Mutating an antibody Fv against a Nudix hydrolase domain

The starting design is an antibody Fv modelled against a Nudix hydrolase domain-containing protein. Its CDR-H3 loop lies across a mixed surface that includes target R4, F76 and W78, and reaches toward target I23 and V109. CDR-H1 meets the acidic target residues E41 and D42, while CDR-H2 and CDR-L3 both pair an acidic side chain with target R81.

Target sequence: MIHRRAVRALIITGERDVLLMRIRPPHGGDCFWIAPGGGIEDDETPEAALQRELAEELGLVDFAPGPAVWRRHHIFDWGGRRISQKEEYRIVRADRFDPVMADEAEAKVLDCFRWWPIVDLSGAVERLTPLSLASILESCLRDGAPRELPDEEVLID

Starting design: VH: EVQLVESGGGLVQPGRSLRLSCAASGFSLSIYFMHWVRQVPGKGLEWVSGIFDEDDETGYVKSVKGRFTISRDNAKNSLYLQMNSLRAEDTALYYCVKYSFNPDLGIDTLSWGQGTLVTVSS VL: DIQMTQSPSTLSASVGDRVTITCRASQSIGDNLAWYQQKPGKAPKFLIYKASSLARGTPSRFSGSGDGTEFSLTISSLQPDDFATYYCLEPLIDSLTFGQGTKVEIK

Predicted complex (target, then binder):
Amino acid sequence: MIHRRAVRALIITGERDVLLMRIRPPHGGDCFWIAPGGGIEDDETPEAALQRELAEELGLVDFAPGPAVWRRHHIFDWGGRRISQKEEYRIVRADRFDPVMADEAEAKVLDCFRWWPIVDLSGAVERLTPLSLASILESCLRDGAPRELPDEEVLID
Amino acid sequence: EVQLVESGGGLVQPGRSLRLSCAASGFSLSIYFMHWVRQVPGKGLEWVSGIFDEDDETGYVKSVKGRFTISRDNAKNSLYLQMNSLRAEDTALYYCVKYSFNPDLGIDTLSWGQGTLVTVSS
Amino acid sequence: DIQMTQSPSTLSASVGDRVTITCRASQSIGDNLAWYQQKPGKAPKFLIYKASSLARGTPSRFSGSGDGTEFSLTISSLQPDDFATYYCLEPLIDSLTFGQGTKVEIK
């Protein structure tokens, strides 16, 4: 089992929208929505990883990473190996912007970016990642960031 | 910017040893899967060895197993290939190769150094 | 162990020709096949991943197809910059399996 860490940004606006990325799976299957982010490199803090990843994926460089609000442990297969990835989700407050899609090769699986009204997430037809996204964001808007992180969400593929 | 710079190649006699080095910059080598790939001049590419988890699990092509040892030094951000009991058929250009993947986008890719030439000849 | 067999080994062509290179895997690899281009004295350059997806900067005259055990790389109209050796490859975390290569040279 190969272990990885990742960090993702829940980028929210004063208008209570969140930025998600629609993924079109390369092997077929239903599209789904994820938060931007990526792998944490060795000795890199989650905050530094977000700075690097959001610059690369969105062209977003001027932001302050907020606190961690959710954790997920995802176990999946890649490249002939079993991966155990521990992810944290951090609030990022920003004004609305137009994200820049990175390159033509990535466009095959990254369908689009969308600013979702947070109130609409609970009614989404397509799968949201993490599955608890609506409740996480509703709780953060109501009560602010949690003083203690909730129990880790476990997803095994 | 990702860069991989190989060194340590040269001309050696059969039965001798060499140690190849690969200095990595622009990323932390410790969280990526690293490989050595070789190419006999004018011929095809052959995977030689890989190192692919935090516990330094390693793999080797059959022809080098027991003679070559891949390792890394995370403090120096460097990958190594210790090559013992060298044979004429080990003559090749040796590339340091980084395997990267983005599971969200379903992409993997290889990043290559420039290579270092090893010539094993009497 | 998976073996990758490319054909032809060498291909002579003229600028403007349509060129097709094939790669056969000894057992199913799904769509996990990449194509690389290599010019003399240079490291291989990434062209295609997942059998058919163009890498960043790959000209649109390149296309890939296949699934399972049979794959192809097509150059729709060969350009002077395309005279090179092409490799198919199954990339795994713990090993890389290359085809023997196909040299595309000027007729």
């Amino acid at each position: 089992m190969i272990h990885r860490r990742a960090v993702r940004a829940l980028i929210i606006t004063g208008e209570r929208d969140v930025l998600l990325m629609r993924i079109r799976p390369p092997h077929g299957g239903d599209c789904f929505w994820i938060a931007p982010g990526g792998g944490i490199e060795d000795d890199e803090t989650p905050e530094a990883a977000l700075q690097r990843e959001l610059a690369e994926e969105l062209g977003l460089v001027d932001f302050a990473p907020g606190p961690a609000v959710w954790r997920r442990h995802h176990i999946f297969d890649w490249g002939g190996r079993r991966i155990s990835q521990k992810e944290e989700y951090r609030i990022v407050r920003a004004d609305r912007f137009d994200p820049v899609m990175a390159d033509e090769a990535e466009a095959k699986v990254l369908d689009c970016f969308r600013w979702w009204p947070i109130v609409d997430l609970s009614g989404a037809v397509e799968r949201l990642t993490p599955l608890s996204l609506a409740s996480i964001l509703e709780s953060c808007l109501r009560d602010g960031a949690p003083r203690e992180l909730p129990d880790e969400e476990v997803l095994i593929d | 910017e990702v860069q991989l710079v190989e060194s340590g190649g040269g001309l050696v006699q059969p039965g001798r040893s060499l140690r190849l080095s690969c200095a990595a910059s622009g990323f932390s080598l410790s969280i990526y899967f690293m490989h050595w790939v070789r190419q006999v001049p004018g011929k095809g590419l052959e995977w030689v060895s890989g190192i692919f988890d935090e516990d330094d699990e390693t793999g080797y092509v059959k022809s080098v197993k027991g003679r070559f040892t891949i390792s890394r030094d995370n403090a120096k951000n460097s990958l190594y290939l210790q090559m013992n009991s060298l044979r004429a058929e080990d003559t090749a250009l040796y590339y340091c190769v980084k395997y990267s993947f983005n599971p969200d986008l379903g992409i993997d890719t290889l990043s290559w150094g420039q290579g270092t030439l090893v010539t094993v000849s009497s | 162990d998976i073996q990758m067999t490319q054909s032809p080994s060498t291909l002579s062509a003229s600028v403007g020709d349509r060129v097709t290179i094939t790669c056969r895997a000894s057992q199913s690899i799904g769509d996990n096949l990449a194509w690389y281009q290599q010019k003399p004295g240079k490291a291989p350059k990434f062209l295609i991943y997942k059998a058919s997806s163009l890498a960043r900067g790959t000209p649109s005259r390149f296309s890939g197809s296949g699934d399972g055990t049979e794959f192809s790389l097509t150059i729709s109209s060969l350009q002077p910059d395309d005279f090179a050796t092409y490799y198919c490859l199954e990339p795994l975390i713990d090993s890389l399996t290359f085809g023997q290569g196909t040299k595309v040279e000027i007729k």

Residues are numbered sequentially along each chain, not by an antibody scheme. However believable they look, all the structures and binding effects here are computed, not measured. Each variant adds one mutation to the current lead, the best design so far, and is compared with it.

1. Heavy-chain F33Y, in CDR-H1, sharply reduces predicted binding. The phenylalanine rests against target I2, and with tyrosine in its place the complex cannot be modelled with confidence. Tyrosine adds only a hydroxyl, so the site may lack either the room or a hydrogen-bond partner for it. The starting design remains the current lead.

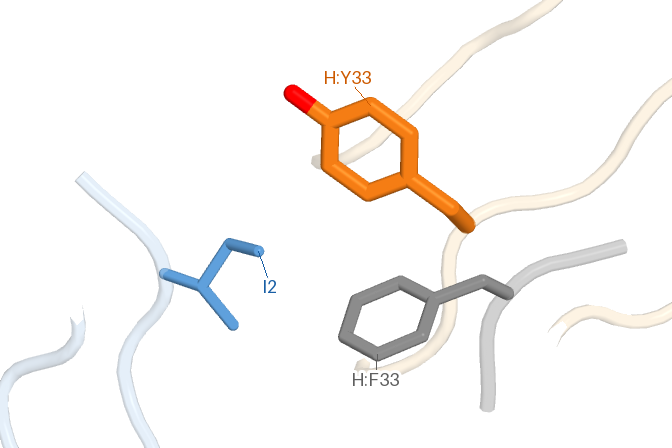
Heavy-chain F33Y beside target I2, with the old side chain in gray, the new one in orange and the target in blue. Each close-up shows one of several predicted models, with close polar atoms joined by dashes; the text follows the consensus of the predictions, so the two can differ.

2. Heavy-chain F33W, at the same position, comes out far behind in the prediction. Again there is no reliable pose to show what becomes of the contact with target I2. Since both larger aromatics do badly, a reasonable inference is that phenylalanine already fills the available space, and it stays.

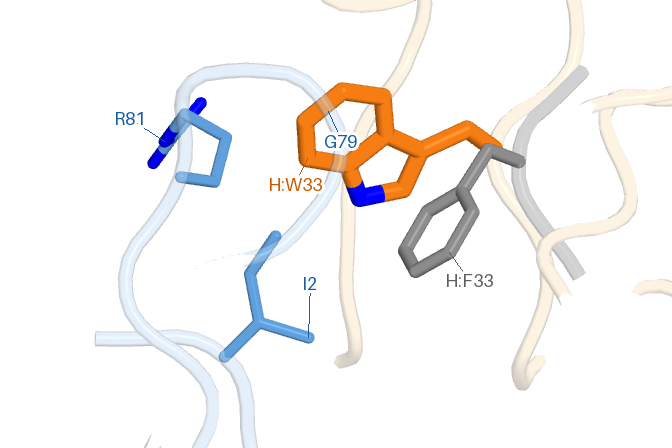
Heavy-chain F33W laid onto the earlier design's pose, with target I2, G79 and R81.

3. Heavy-chain F101S, in CDR-H3, is predicted to be severely damaging. The original ring lies against target R4 and W78, and the serine variant has no dependable placement on the target. Arginine and tryptophan both offer broad, flat surfaces that suit an aromatic neighbour, and serine is probably too small and polar to cover them. The mutation is dropped.

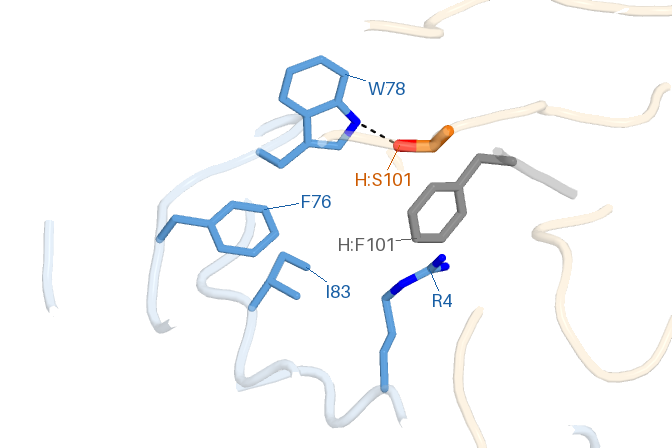
Heavy-chain F101S with target R4, F76, W78 and I83.

4. Heavy-chain F52L, in CDR-H2, leaves predicted binding essentially unchanged. Phenylalanine presses against target R81, whereas leucine only grazes it. Elsewhere, heavy-chain S30 loses its packing against target D42, as does light-chain D31 against target H27. The ring seems dispensable, but replacing it brings no advantage, so the current lead keeps it.

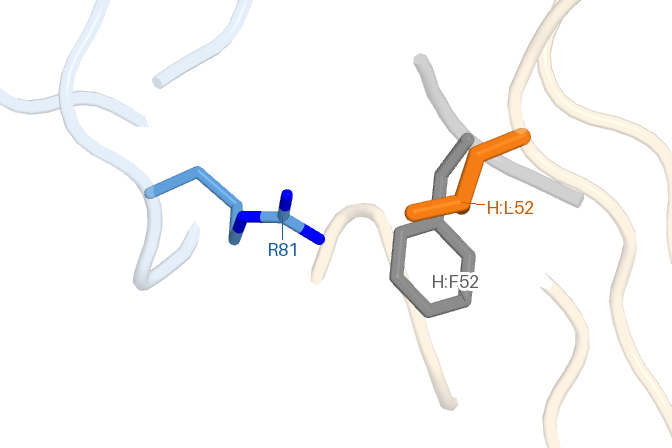
Heavy-chain F52L next to target R81.

5. With heavy-chain I31S, in CDR-H1, predicted binding is improved. Isoleucine sets a greasy side chain against target E41 and D42. Serine stays in contact with E41 and forms a hydrogen bond to the backbone of D42, which plausibly suits this acidic loop better. Further off, heavy-chain D104 gains a hydrogen bond to target Q85, while heavy-chain S30 stops packing against target D42. This variant becomes the current lead.

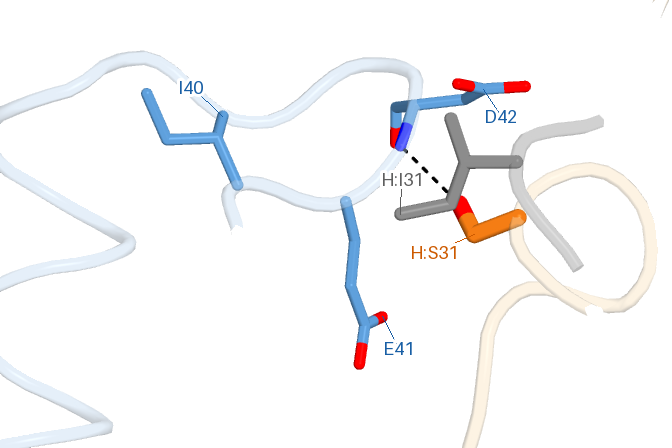
Heavy-chain I31S with target I40, E41 and D42.

6. Heavy-chain S31N changes that position again and comes out about level in the prediction. Asparagine preserves both the contact with target E41 and the bond to the D42 backbone, and adds a hydrogen bond to E41. The extra bond may do little more than replace those the two groups would make with water. Either small polar residue appears to fit, and serine is carried forward.

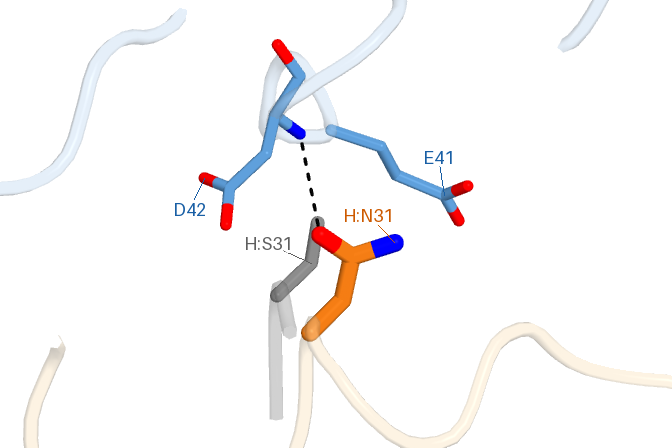
Heavy-chain S31N with target E41 and D42.

7. Heavy-chain E57D, in CDR-H2, is predicted to be tolerated, with no real gain or loss. Glutamate forms a salt bridge with target R81, which aspartate, one methylene shorter, scarcely reaches. That bridge apparently contributes little, perhaps because the arginine also has a partner in light-chain D94. The current lead retains glutamate.

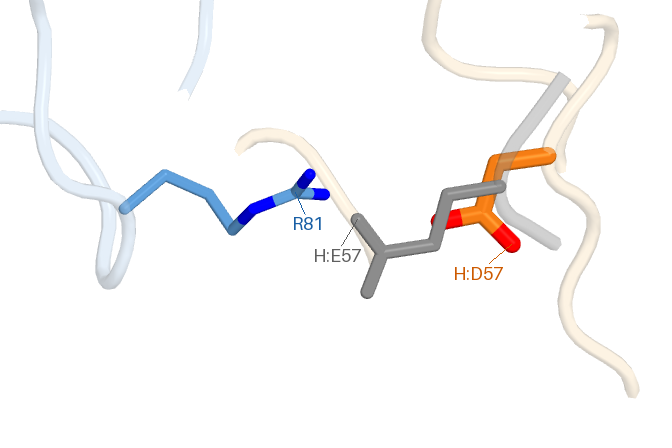
Heavy-chain E57D beside target R81.

8. Heavy-chain L105F, in CDR-H3, comes out ahead in the prediction. Leucine touches target I23, E106 and V109, and phenylalanine keeps these neighbours while extending to target M21 and M101. Flexible methionine side chains fit well around aromatic rings, so the likely benefit is better filling of a mostly hydrophobic patch. Next door, heavy-chain D104 gives up its packing against target R8 and its hydrogen bond to target Q85, but is also relieved of a close approach to the like-charged target E87. The mutation joins heavy-chain I31S in the current lead.

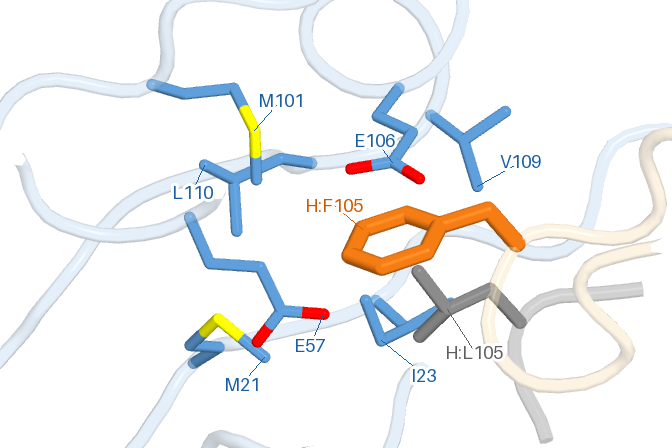
Heavy-chain L105F among target M21, I23, E57, M101, E106, V109 and L110.

9. Heavy-chain D108K reverses a charge in CDR-H3, and predicted binding is greatly reduced. Aspartate sits against target W78, but the lysine variant yields no trustworthy model of the complex. A long, positive side chain might disturb the loop's shape or its fit beside the tryptophan, though there are no new contacts to confirm this. The variant is set aside.

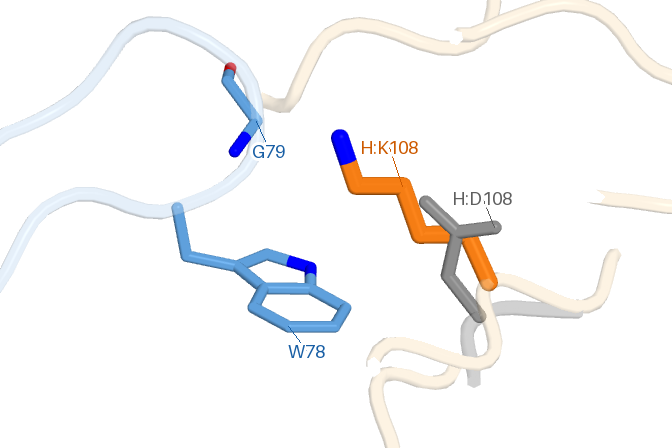
Heavy-chain D108K laid onto the earlier design's pose, with target W78 and G79.

10. Heavy-chain D53E, in CDR-H2, falls behind in the prediction. Aspartate makes only glancing contact with target I2 and R81, and glutamate just brushes I2. Heavy-chain F105 even picks up a contact with target I34. These small shifts do not explain the result, and the current lead stays as it is.

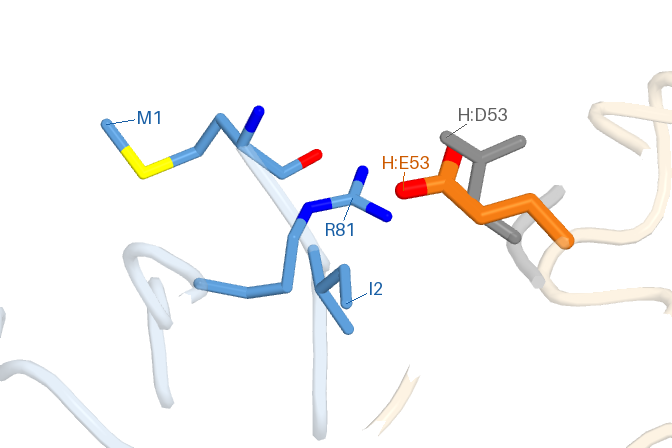
Heavy-chain D53E with target M1, I2 and R81.

11. Heavy-chain D108E, in CDR-H3, is predicted to be advantageous. Glutamate has less contact with target W78 than aspartate does, hardly meeting it at all. Meanwhile, heavy-chain F101 gains packing against target F76 and I83, and light-chain D31 loses a hydrogen bond to target H27. The benefit may therefore be indirect, with the longer acid letting the loop seat its phenylalanine more fully. Taken with the lysine result, this suggests that negative charge matters more here than touching the tryptophan. The variant takes over as the current lead.

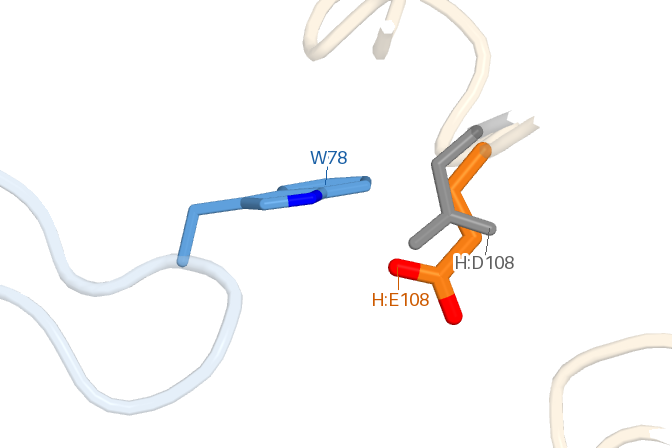
Heavy-chain D108E next to target W78.

12. Heavy-chain F101T, in the same loop, strongly reduces predicted binding. In the current lead, this phenylalanine nestles among target R4, F76, W78 and I83. Threonine touches only W78, though it also hydrogen-bonds to it. Heavy-chain Y99 loses its own bond and packing with that tryptophan, light-chain S52 loses a hydrogen bond to target H27, and heavy-chain D104 moves close to the like-charged target E87. As with serine, a small polar residue seems unable to stand in for the ring, so phenylalanine is kept.

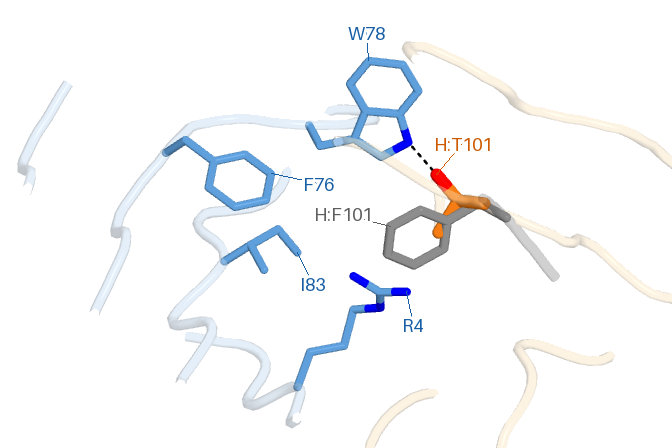
Heavy-chain F101T with target R4, F76, W78 and I83.

13. With light-chain L54D, in CDR-L2, predicted binding is about unchanged. Leucine only skims target K108, while aspartate forms a salt bridge with it. Elsewhere, heavy-chain P103 slips out of contact with target W78. The new charge pair may be offset by that loss, or may simply be worth little where water competes for both partners. The mutation is not carried forward.

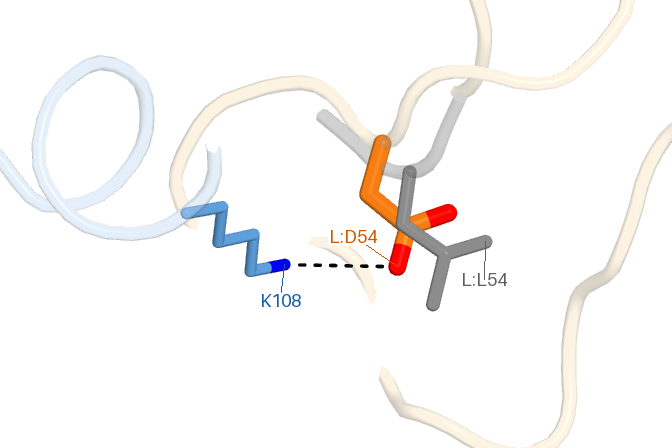
Light-chain L54D beside target K108.

14. Light-chain L92I, in CDR-L3, is predicted to be highly damaging. Leucine fits against target G79, and isoleucine all but loses that contact. Also gone are the packing of heavy-chain Y99 against target W78 and the hydrogen bond from light-chain S52 to target H27. The two side chains are the same size, but isoleucine branches nearer the backbone, which probably spoils a close fit against the target's glycine loop. Leucine stays.

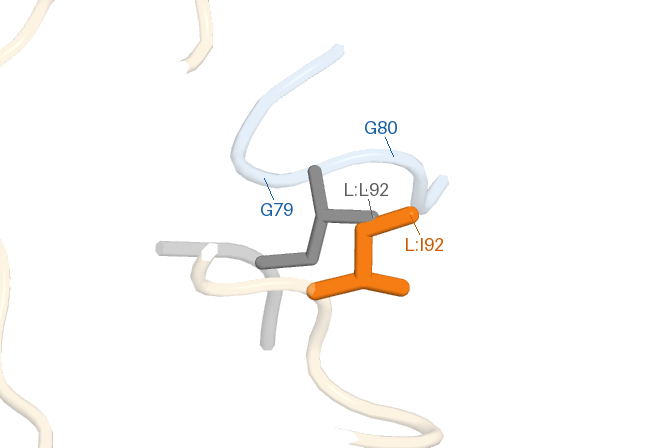
Light-chain L92I with target G79 and G80.

15. Heavy-chain S28K, in CDR-H1, comes out roughly even with the current lead in the prediction. Both residues lie against target E41 and hydrogen-bond to it through their own backbone. Lysine also reaches target D43 and forms a salt bridge there. Restraining a flexible side chain and stripping away its water may cost about as much as the bridge returns, and serine is retained.

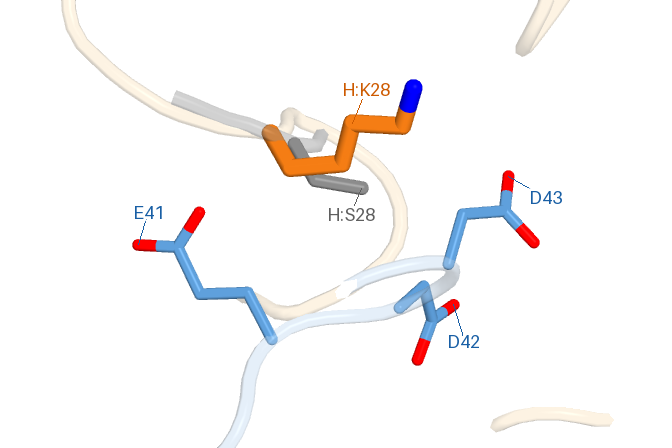
Heavy-chain S28K with target E41, D42 and D43.

The best design overall is variant 11, which combines heavy-chain I31S, L105F and D108E with the original light chain. It comes out far ahead of the starting design in the prediction, and its interface is modelled with confidence.

Final design: VH: EVQLVESGGGLVQPGRSLRLSCAASGFSLSSYFMHWVRQVPGKGLEWVSGIFDEDDETGYVKSVKGRFTISRDNAKNSLYLQMNSLRAEDTALYYCVKYSFNPDFGIETLSWGQGTLVTVSS VL: DIQMTQSPSTLSASVGDRVTITCRASQSIGDNLAWYQQKPGKAPKFLIYKASSLARGTPSRFSGSGDGTEFSLTISSLQPDDFATYYCLEPLIDSLTFGQGTKVEIK

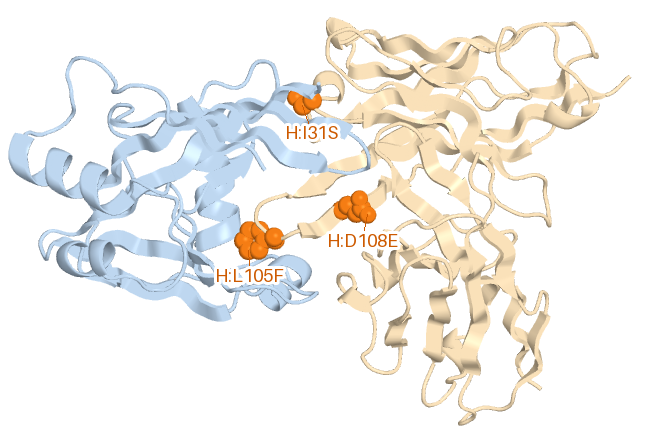
The whole final complex, with the target in pale blue, the binder in pale orange and the side chains that differ from the start as orange spheres.

What the predictions favor against this target is, first, well-fitted aromatic packing from CDR-H3. Phenylalanine at heavy-chain 101 covers target R4, F76, W78 and I83, with heavy-chain Y99 and P103 alongside it. At heavy-chain 105, phenylalanine is preferred to leucine in the patch lined by target M21, I23, M101 and V109. Glutamate does best of the residues tried at heavy-chain 108, possibly by supporting the loop. Shape also appears to matter outside CDR-H3, where the predictions favor keeping heavy-chain F33 against target I2 and light-chain L92 against target G79.

Facing target E41 and D42, the preference at heavy-chain 31 is for a small polar side chain, serine or asparagine, that can hydrogen-bond to the target backbone. The salt bridges tested matter less: adding one to target K108 or D43, or losing the one from heavy-chain E57 to target R81, leaves predicted binding much the same. Those from heavy-chain D104 to target R8 and light-chain D94 to target R81 are present in the final model, but no variant tests them directly.

The predictions argue against small polar residues at heavy-chain 101, larger aromatics at heavy-chain 33 and lysine at heavy-chain 108. They also disfavor glutamate at heavy-chain 53 and isoleucine at light-chain 92, however conservative those mutations look in the sequence.